# Substitutions in a minibinder against an ArsR-type helix-turn-helix protein

A histidine in a short target loop marks this site, where the binder's own loop and third helix converge. The target is a bacterial HTH arsR-type domain-containing protein, and the binder has 81 residues.

Target sequence: MNRDELLVKIFKALGHPIRFKIIKYLLDGPKCVCVLNQDIEFSQSNLSQHLRILKEAGIVESEKVGLNIHYRLADEQVKNLIHIVQNIIENKLKRYEEE

Starting binder: DVVDRGVDLREMSREVRELYLFARRDYRRALRRARRRGRARGRRVERAARRFAALPEPDQTPETKAFQMFALALLARLLAA

Here is the predicted structure of the unmutated complex.
């Protein structure tokens, strides 16, 4: 996979409100898929497909713990990237609204 | 344009439509900047946009399309630099 293909996957993975919410839930530590499935905001979404997209982009990792699957952010640099992207998006939306 | 394929602005609320168009303007600006730097840079941005649009996307809504356009505009700016 070349560098541009990976960049495309990363930006696509970040480009969905549901995936952004999943990432925010993982900021404070790993979460079991069972816990994510119980959240009302995810209950009517394609959670498994969103998690697969995040995993294929290298943003999250999964681990089987007993009978359950846990997800976590891949590393600390992913956390920093997410905060930067959040700030960029929020600043663009704020600028638009102030008009 | 492949980045606009399947987008119906009339299905968007006024607020979502304006956000989408704002982000699309940023993308188009980045593409023009890349083209001014050369055909290879412009084709790199265009290729990335096609690959971005081709990736499967569950749970699409008008808000999702606006969010995706913001993400694409950031990617295009990175590649145009």
């Amino acid at each position: 996979m070349n560098r541009d293909e990976l960049l495309v996957k990363i930006f696509k993975a970040l480009g969905h409100p549901i995936r952004f919410k999943i990432i925010k839930y993982l900021l404070d530590g790993p979460k079991c898929v069972c816990v994510l499935n119980q959240d009302i905001e995810f209950s009517q979404s394609n959670l498994s497909q969103h998690l697969r997209i995040l995993k294929e982009a290298g943003i999250v990792e999964s681990e089987k713990v007993g009978l359950n699957i846990h997800y976590r952010l891949a590393d600390e640099q992913v956390k920093n990237l997410i905060h930067i992207v959040q700030n960029i998006i929020e600043n663009k939306l704020k600028r638009y609204e102030e008009e | 344009d492949v980045v606009d394929r399947g987008v119906d602005l009339r299905e968007m609320s006024r607020e979502v439509r304006e956000l989408y168009l704002f982000a699309r303007r940023d993308y188009r600006r980045a593409l023009r900047r890349a083209r001014r730097r050369g055909r290879a840079r412009g084709r790199r941005v265009e290729r990335a946009a096609r690959r971005f649009a081709a990736l499967p996307e569950p749970d699409q809504t008008p808000e999702t399309k606006a969010f995706q356009m913001f993400a694409l505009a950031l990617l295009a700016r990175l590649l145009a630099a």

Beside that histidine, His16, the target presents a hydrophobic surface including Leu7, Val8 and Phe11. Farther off, its Lys92 and Tyr96 meet binder helix 1. All structures and binding outcomes here are computed predictions, not measurements. Each variant is compared with the working design, the best one up to that point.

## p.Leu19Tyr

Binder Leu19, in helix 1, rests against target Tyr96. With tyrosine here, predicted binding is essentially unchanged. The new ring meets target Leu93 instead, apparently trading one hydrophobic contact for another, and leucine stays.

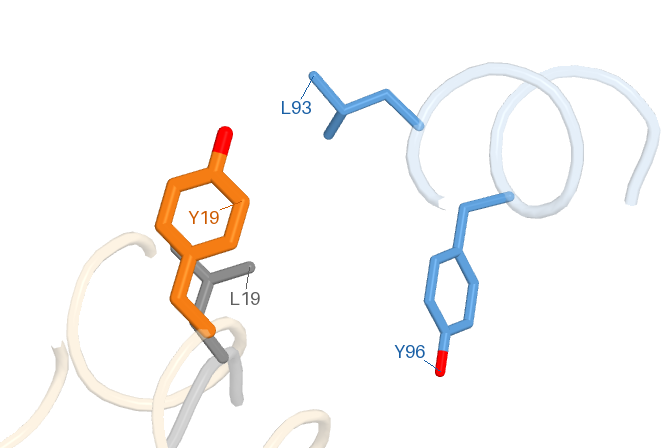
Binder p.Leu19Tyr near target Leu93 and Tyr96, with the old side chain gray, the new one orange and target residues blue. Only one of the repeated predictions is pictured each time, with dashes for its possible hydrogen bonds; some don't hold up in repeat predictions, and the text doesn't count them.

## p.Glu57Trp

In the binder loop, Glu57 touches target Lys12 and His16 and forms a salt bridge with Arg19. Tryptophan is predicted to diminish binding greatly and is dropped. No reliable bound arrangement emerges, plausibly because the bulky indole cannot fit this polar spot.

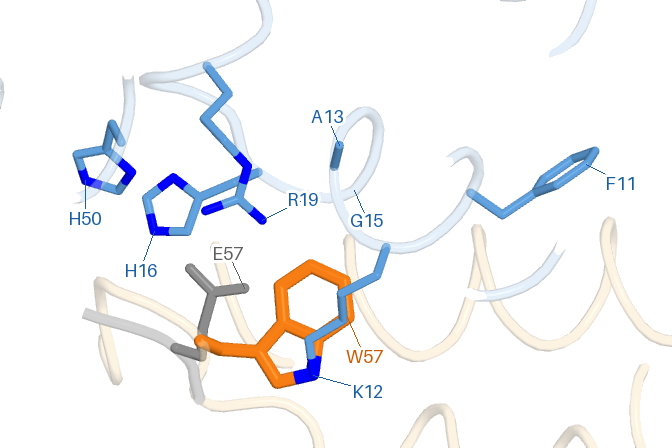
Binder p.Glu57Trp, overlaid on the working design's pose, near target Lys12, His16 and Arg19.

## p.Leu55Ile

Binder loop residue Leu55 lies against target Lys9 and Lys12, with a backbone hydrogen bond to the latter. Isoleucine performs about equally in silico and is not adopted. It loses Lys9 but retains both Lys12 interactions, which may suffice despite shifts in neighboring loop contacts.

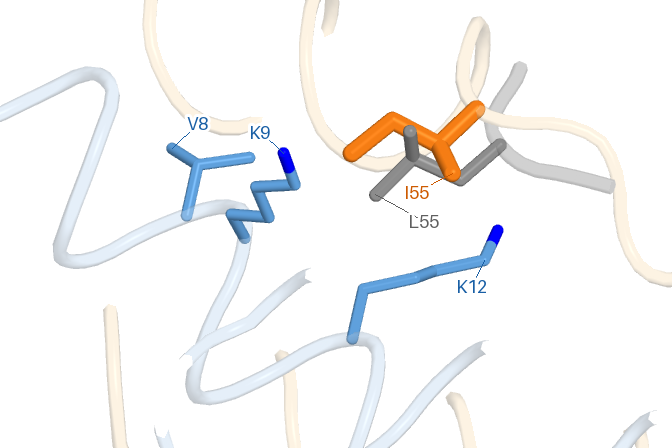
Binder p.Leu55Ile beside target Val8, Lys9 and Lys12.

## p.Gln68Asn, p.Phe70Asn and p.Leu74Asp

In binder helix 3, Gln68 grazes target Lys12, Gly15 and His16, Phe70 contacts Lys92 and Leu93, and Leu74 covers Phe11 and Ile88. Predicted binding is far weaker for this variant, which is discarded. Its placement on the target is uncertain. Putting polar groups against hydrophobic surface is a likely cost, though the substitutions cannot be judged separately.

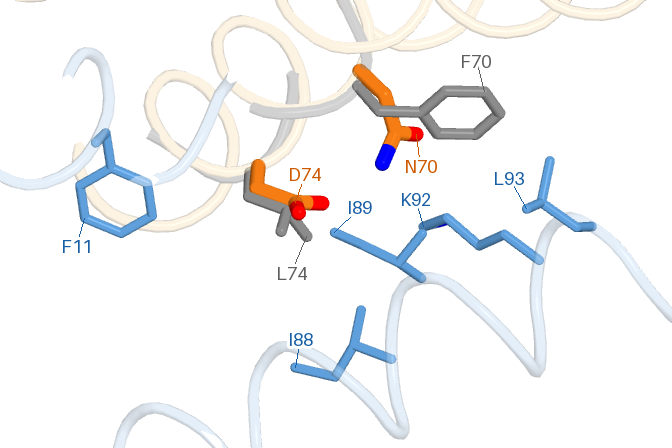
Binder p.Leu74Asp and p.Phe70Asn, overlaid on the working design's pose, near target Phe11, Ile88 and Lys92.

## p.Arg51His

Arg51, in binder helix 2, lies across target Glu5 and Val8 and pairs with the glutamate's charge. Histidine is computed to be neutral, so arginine remains. Packing survives, while the salt bridge and binder Leu55's backbone hydrogen bond disappear, suggesting that neither is essential.

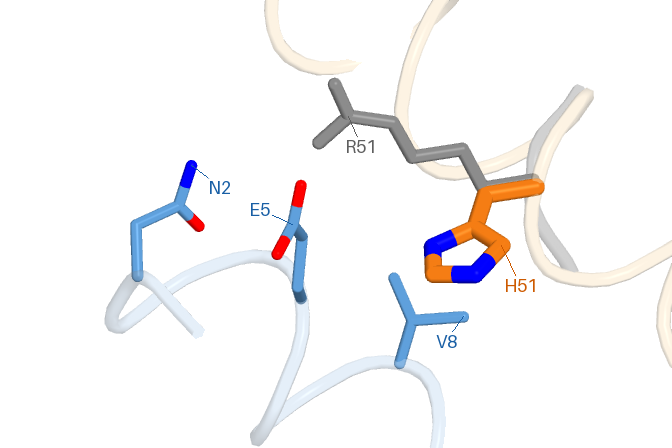
Binder p.Arg51His beside target Glu5 and Val8.

## p.Pro56Ile, p.Ala71Met and p.Leu78Asn

Binder loop residue Pro56 brushes target Lys12 and Ile53. In helix 3, Ala71 just reaches target Phe11 and Gly15, and Leu78 sits on Leu7 and Phe11. The combination underperforms badly in silico and is set aside. With no dependable complex to inspect, lost loop rigidity, crowding and lost hydrophobic packing all remain possible causes.

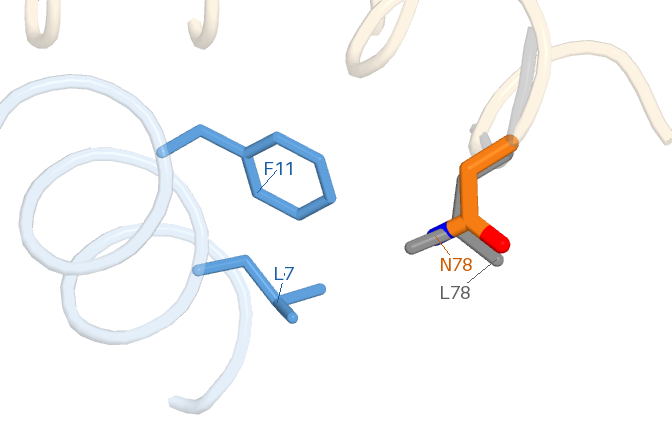
Binder p.Leu78Asn, overlaid on the working design's pose, near target Leu7 and Phe11.

## p.Phe70Tyr

Binder Phe70 leans on target Lys92 and Leu93. Adding a hydroxyl leaves predicted binding about level, and phenylalanine stays. Tyrosine holds only Lys92, while binder Phe22 and Leu74 lose target Tyr96 and Ile88, respectively. Either ring seems adequate against the lysine's aliphatic stem.

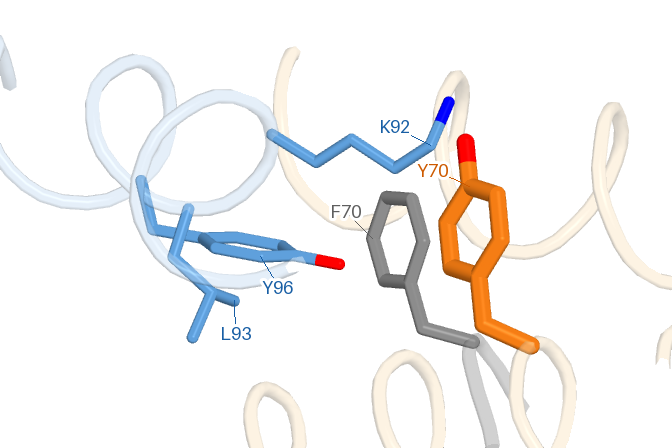
Binder p.Phe70Tyr beside target Lys92, Leu93 and Tyr96.

## p.Arg44Lys, p.Glu57Asp and p.Leu75Pro

Binder Arg44, in helix 2, forms a salt bridge with target Asp4, as Glu57 does with target Arg19. Leu75, in binder helix 3, covers target Leu7, Val8 and Phe11. The variant is computed to be highly unfavorable and is dropped. It cannot be placed with confidence. Proline may disrupt the helix, but the shortened charged side chains could also contribute.

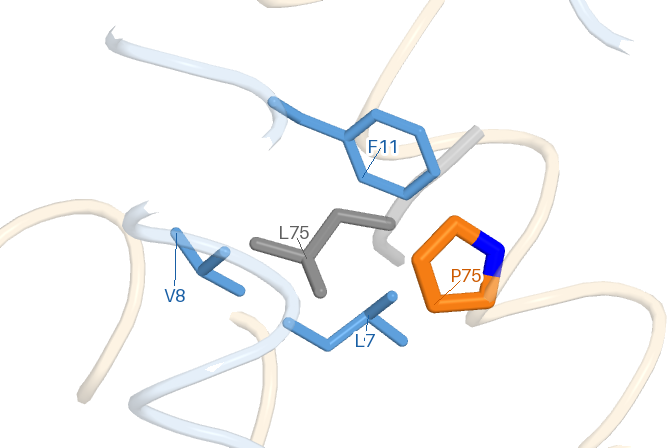
Binder p.Leu75Pro with target Leu7, Val8 and Phe11.

## p.Ala71Phe

Binder Ala71 makes only glancing contact with target Phe11 and Gly15. Phenylalanine is predicted to boost binding and enters the working design. Its ring reaches target Phe11, Leu14, Gly15, Phe20 and Val85, probably filling a hydrophobic hollow that a methyl group leaves open. Elsewhere, binder Phe70 gains target Ile88, while binder Leu19 and Phe22 lose Tyr96.

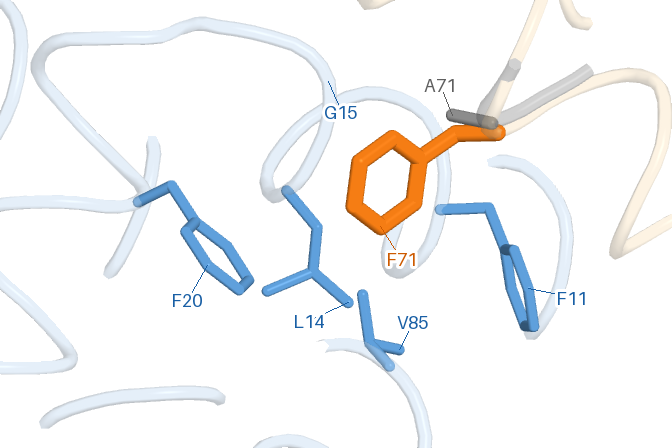
Binder p.Ala71Phe among target Phe11, Leu14, Gly15, Phe20 and Val85.

## p.Leu19Val, p.Phe22Gln and p.Thr64Asp

Binder Leu19 now has no stable partner, Phe22 touches target Lys92, and Thr64, in helix 3, touches target His16. Together the substitutions make little difference to predicted binding and are not kept. Val19 stays unengaged, Gln22 meets target Tyr96, and Asp64 hydrogen-bonds to target His16 and contacts Pro17. Gains and losses may cancel.

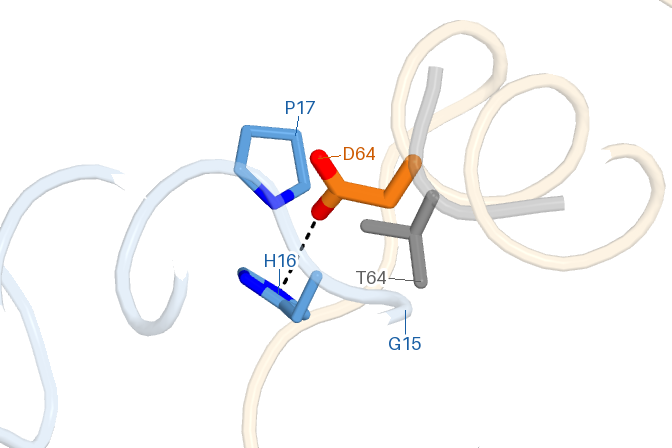
Binder p.Thr64Asp beside target Gly15, His16 and Pro17.

## p.Phe71Pro

Binder Phe71 occupies the hollow lined by target Phe11, Leu14, Gly15, Phe20 and Val85. Proline outperforms it in silico and is carried forward. Pro71 touches target Phe11 and Ile89, and binder Leu19 and Phe22 regain Tyr96. The contacts do not readily explain this result, since proline covers less surface and usually strains a helix.

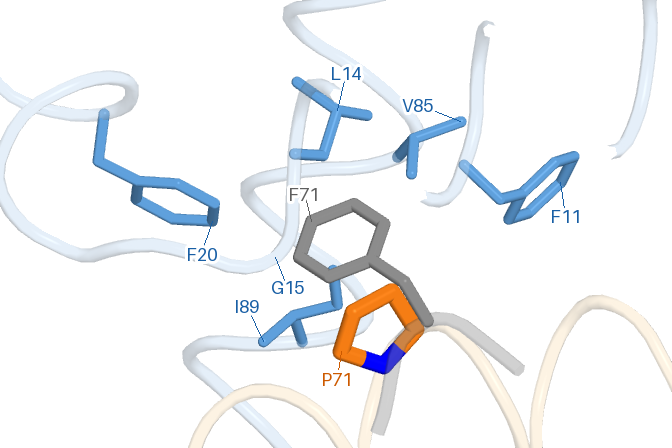
Binder p.Phe71Pro among target Phe11, Leu14, Phe20 and Ile89.

## p.Glu18Arg, p.Ala23Phe and p.Pro71Phe

In binder helix 1, Glu18 skims target Tyr96 and Ala23 makes no lasting contact, while binder Pro71 meets target Phe11 and Ile89. Predicted binding is stronger, and this variant becomes the working design.

Arg18 rests on target Tyr96 and hydrogen-bonds to it and to the Glu99 backbone. Phe23 lies against target Lys92, and Phe71 contacts target Leu14, Gly15, Phe20 and Val85. The longer helix 1 side chains plausibly improve the grip on the target's C-terminal end, but neither is tested alone.

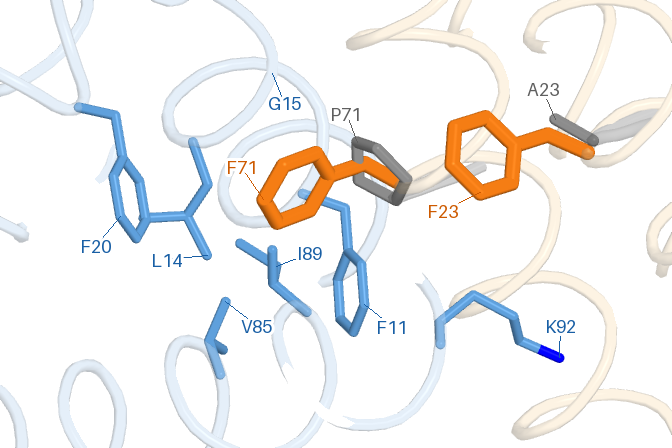
Binder p.Pro71Phe and p.Ala23Phe with target Leu14, Phe20, Val85 and Lys92.

## p.Phe71Met

Binder Phe71 again sits against target Leu14, Gly15, Phe20 and Val85. Methionine is computed to be unfavorable, so the ring stays. Met71 touches target Phe11, Leu14 and Gly15 but misses Phe20 and Val85, and binder Phe22 and Phe23 lose Lys92. Proline also misses Phe20 and Val85, so the cost may lie in how the whole binder settles.

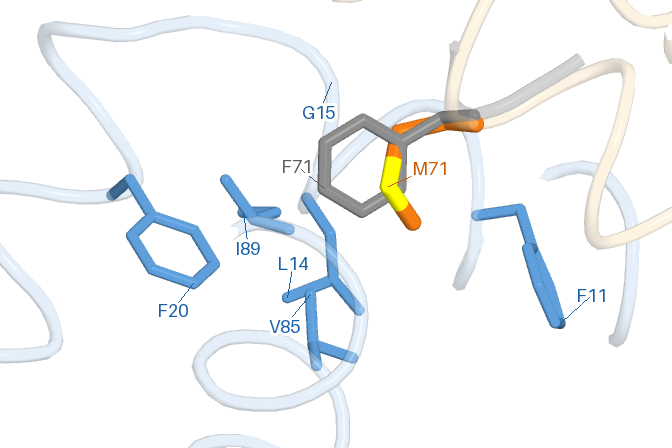
Binder p.Phe71Met among target Phe11, Leu14, Phe20 and Val85.

## p.Asp59Asn, p.Phe71Tyr and p.Leu78His

Binder loop residue Asp59 hydrogen-bonds with target His16, Asn46 and His50. Phe71 fills the hollow, and Leu78 covers target Leu7 and Phe11. This set is predicted to diminish binding and is rejected.

Asn59 preserves the hydrogen bonds. Tyr71 gains target Phe11, but both it and binder Phe67 lose Phe20, and His78 only grazes target Leu7. Poorer hydrophobic packing is a reasonable explanation, though no single substitution can be blamed.

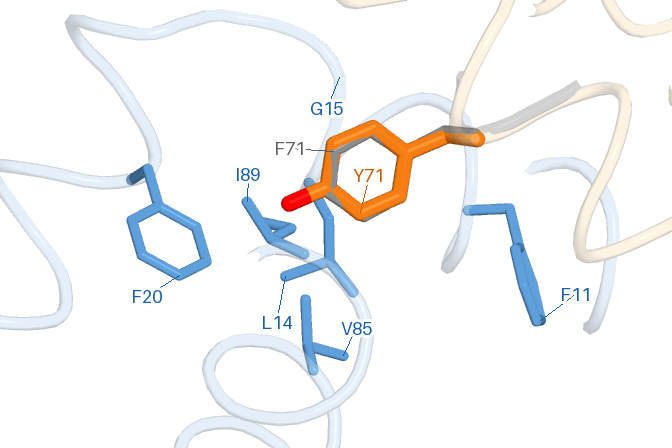
Binder p.Phe71Tyr among target Phe11, Leu14, Phe20 and Val85.

## p.Glu57Asn

Binder Glu57 pairs with target Arg19 and touches Lys12 and His16. Predicted binding is comparable with asparagine, and glutamate is retained. Asn57 contacts Lys12 and hydrogen-bonds to Arg19, suggesting that a compact polar group can serve without a charge.

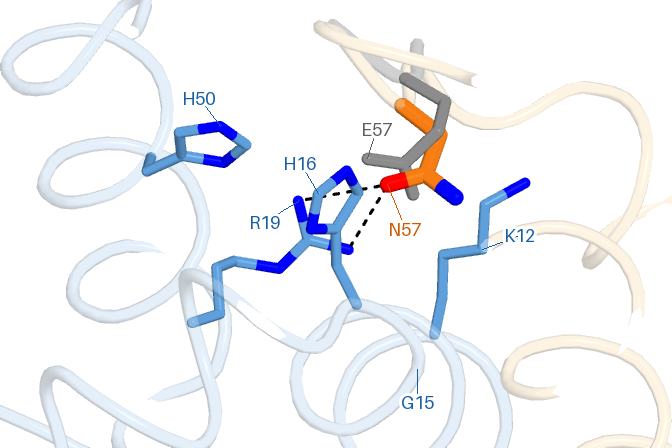
Binder p.Glu57Asn beside target Lys12, His16 and Arg19.

## p.Phe67Met

Phe67, in binder helix 3, spans target Gly15, His16, Pro17 and Phe20. Methionine roughly matches it in silico and is not adopted. It covers the same residues, although binder Phe71 loses Phe20, so aromaticity appears optional here.

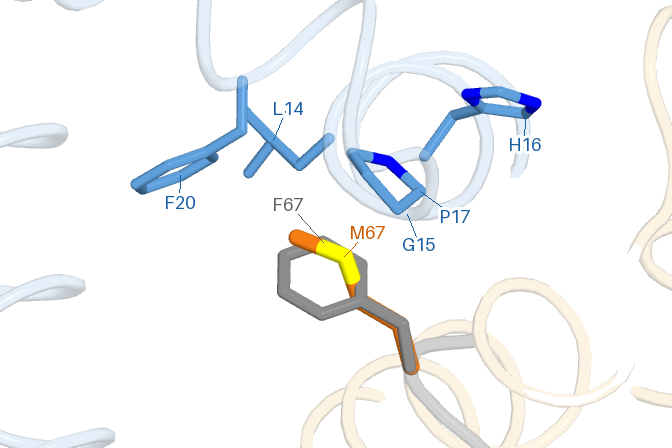
Binder p.Phe67Met beside target Gly15, His16, Pro17 and Phe20.

## p.Phe22Trp

Binder Phe22 contacts target Lys92, Tyr96 and Glu99. Predicted binding is weaker with tryptophan, which is not kept. Trp22 holds Tyr96 and Glu99, but both it and binder Phe23 lose Lys92, perhaps because the larger ring disturbs their shared packing.

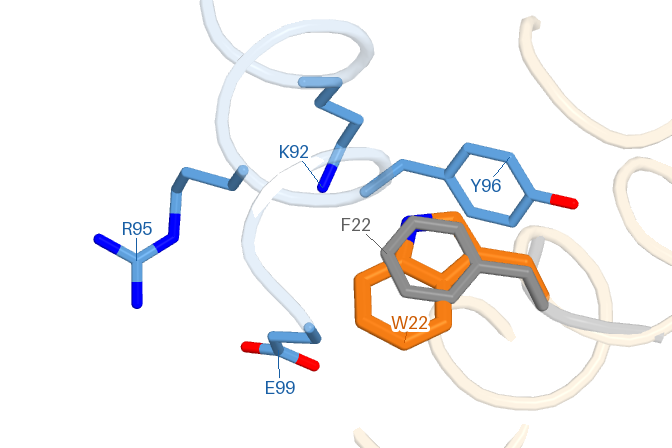
Binder p.Phe22Trp beside target Lys92, Tyr96 and Glu99.

## What this target wants from a binder

The best design overall carries p.Glu18Arg, p.Ala23Phe and p.Ala71Phe. Its predicted binding is far stronger than the starting binder's, and its interface is modelled with confidence.

Final binder: DVVDRGVDLREMSREVRRLYLFFRRDYRRALRRARRRGRARGRRVERAARRFAALPEPDQTPETKAFQMFFLALLARLLAA

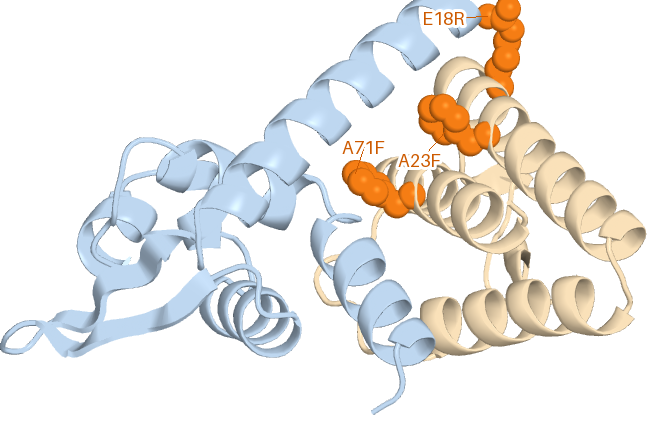
The final complex, with the target pale blue, the binder pale orange and side chains that differ from the start as orange spheres.

The predictions favor a hydrophobic face on binder helix 3, with Phe67, Phe70, Phe71, Leu74, Leu75 and Leu78 covering the target around Phe11, Phe20 and Ile88. Position 71 follows no simple size rule: phenylalanine outperforms alanine and methionine, yet proline outperforms phenylalanine in their one direct comparison.

In the binder loop, they favor a modest polar side chain at 57 facing target Arg19, while Pro58 and Asp59 supply hydrogen bonds around target His16. In binder helix 1, they favor Arg18 and Phe23 together, flanking Phe22 against target Lys92, Tyr96 and Glu99. Binder positions 19, 51 and 55 tolerate the replacements tried.

The predictions argue against tryptophan at binder position 22 or 57. They also discourage polar residues or proline in place of leucines 74, 75 and 78, although that evidence comes only from combined substitutions.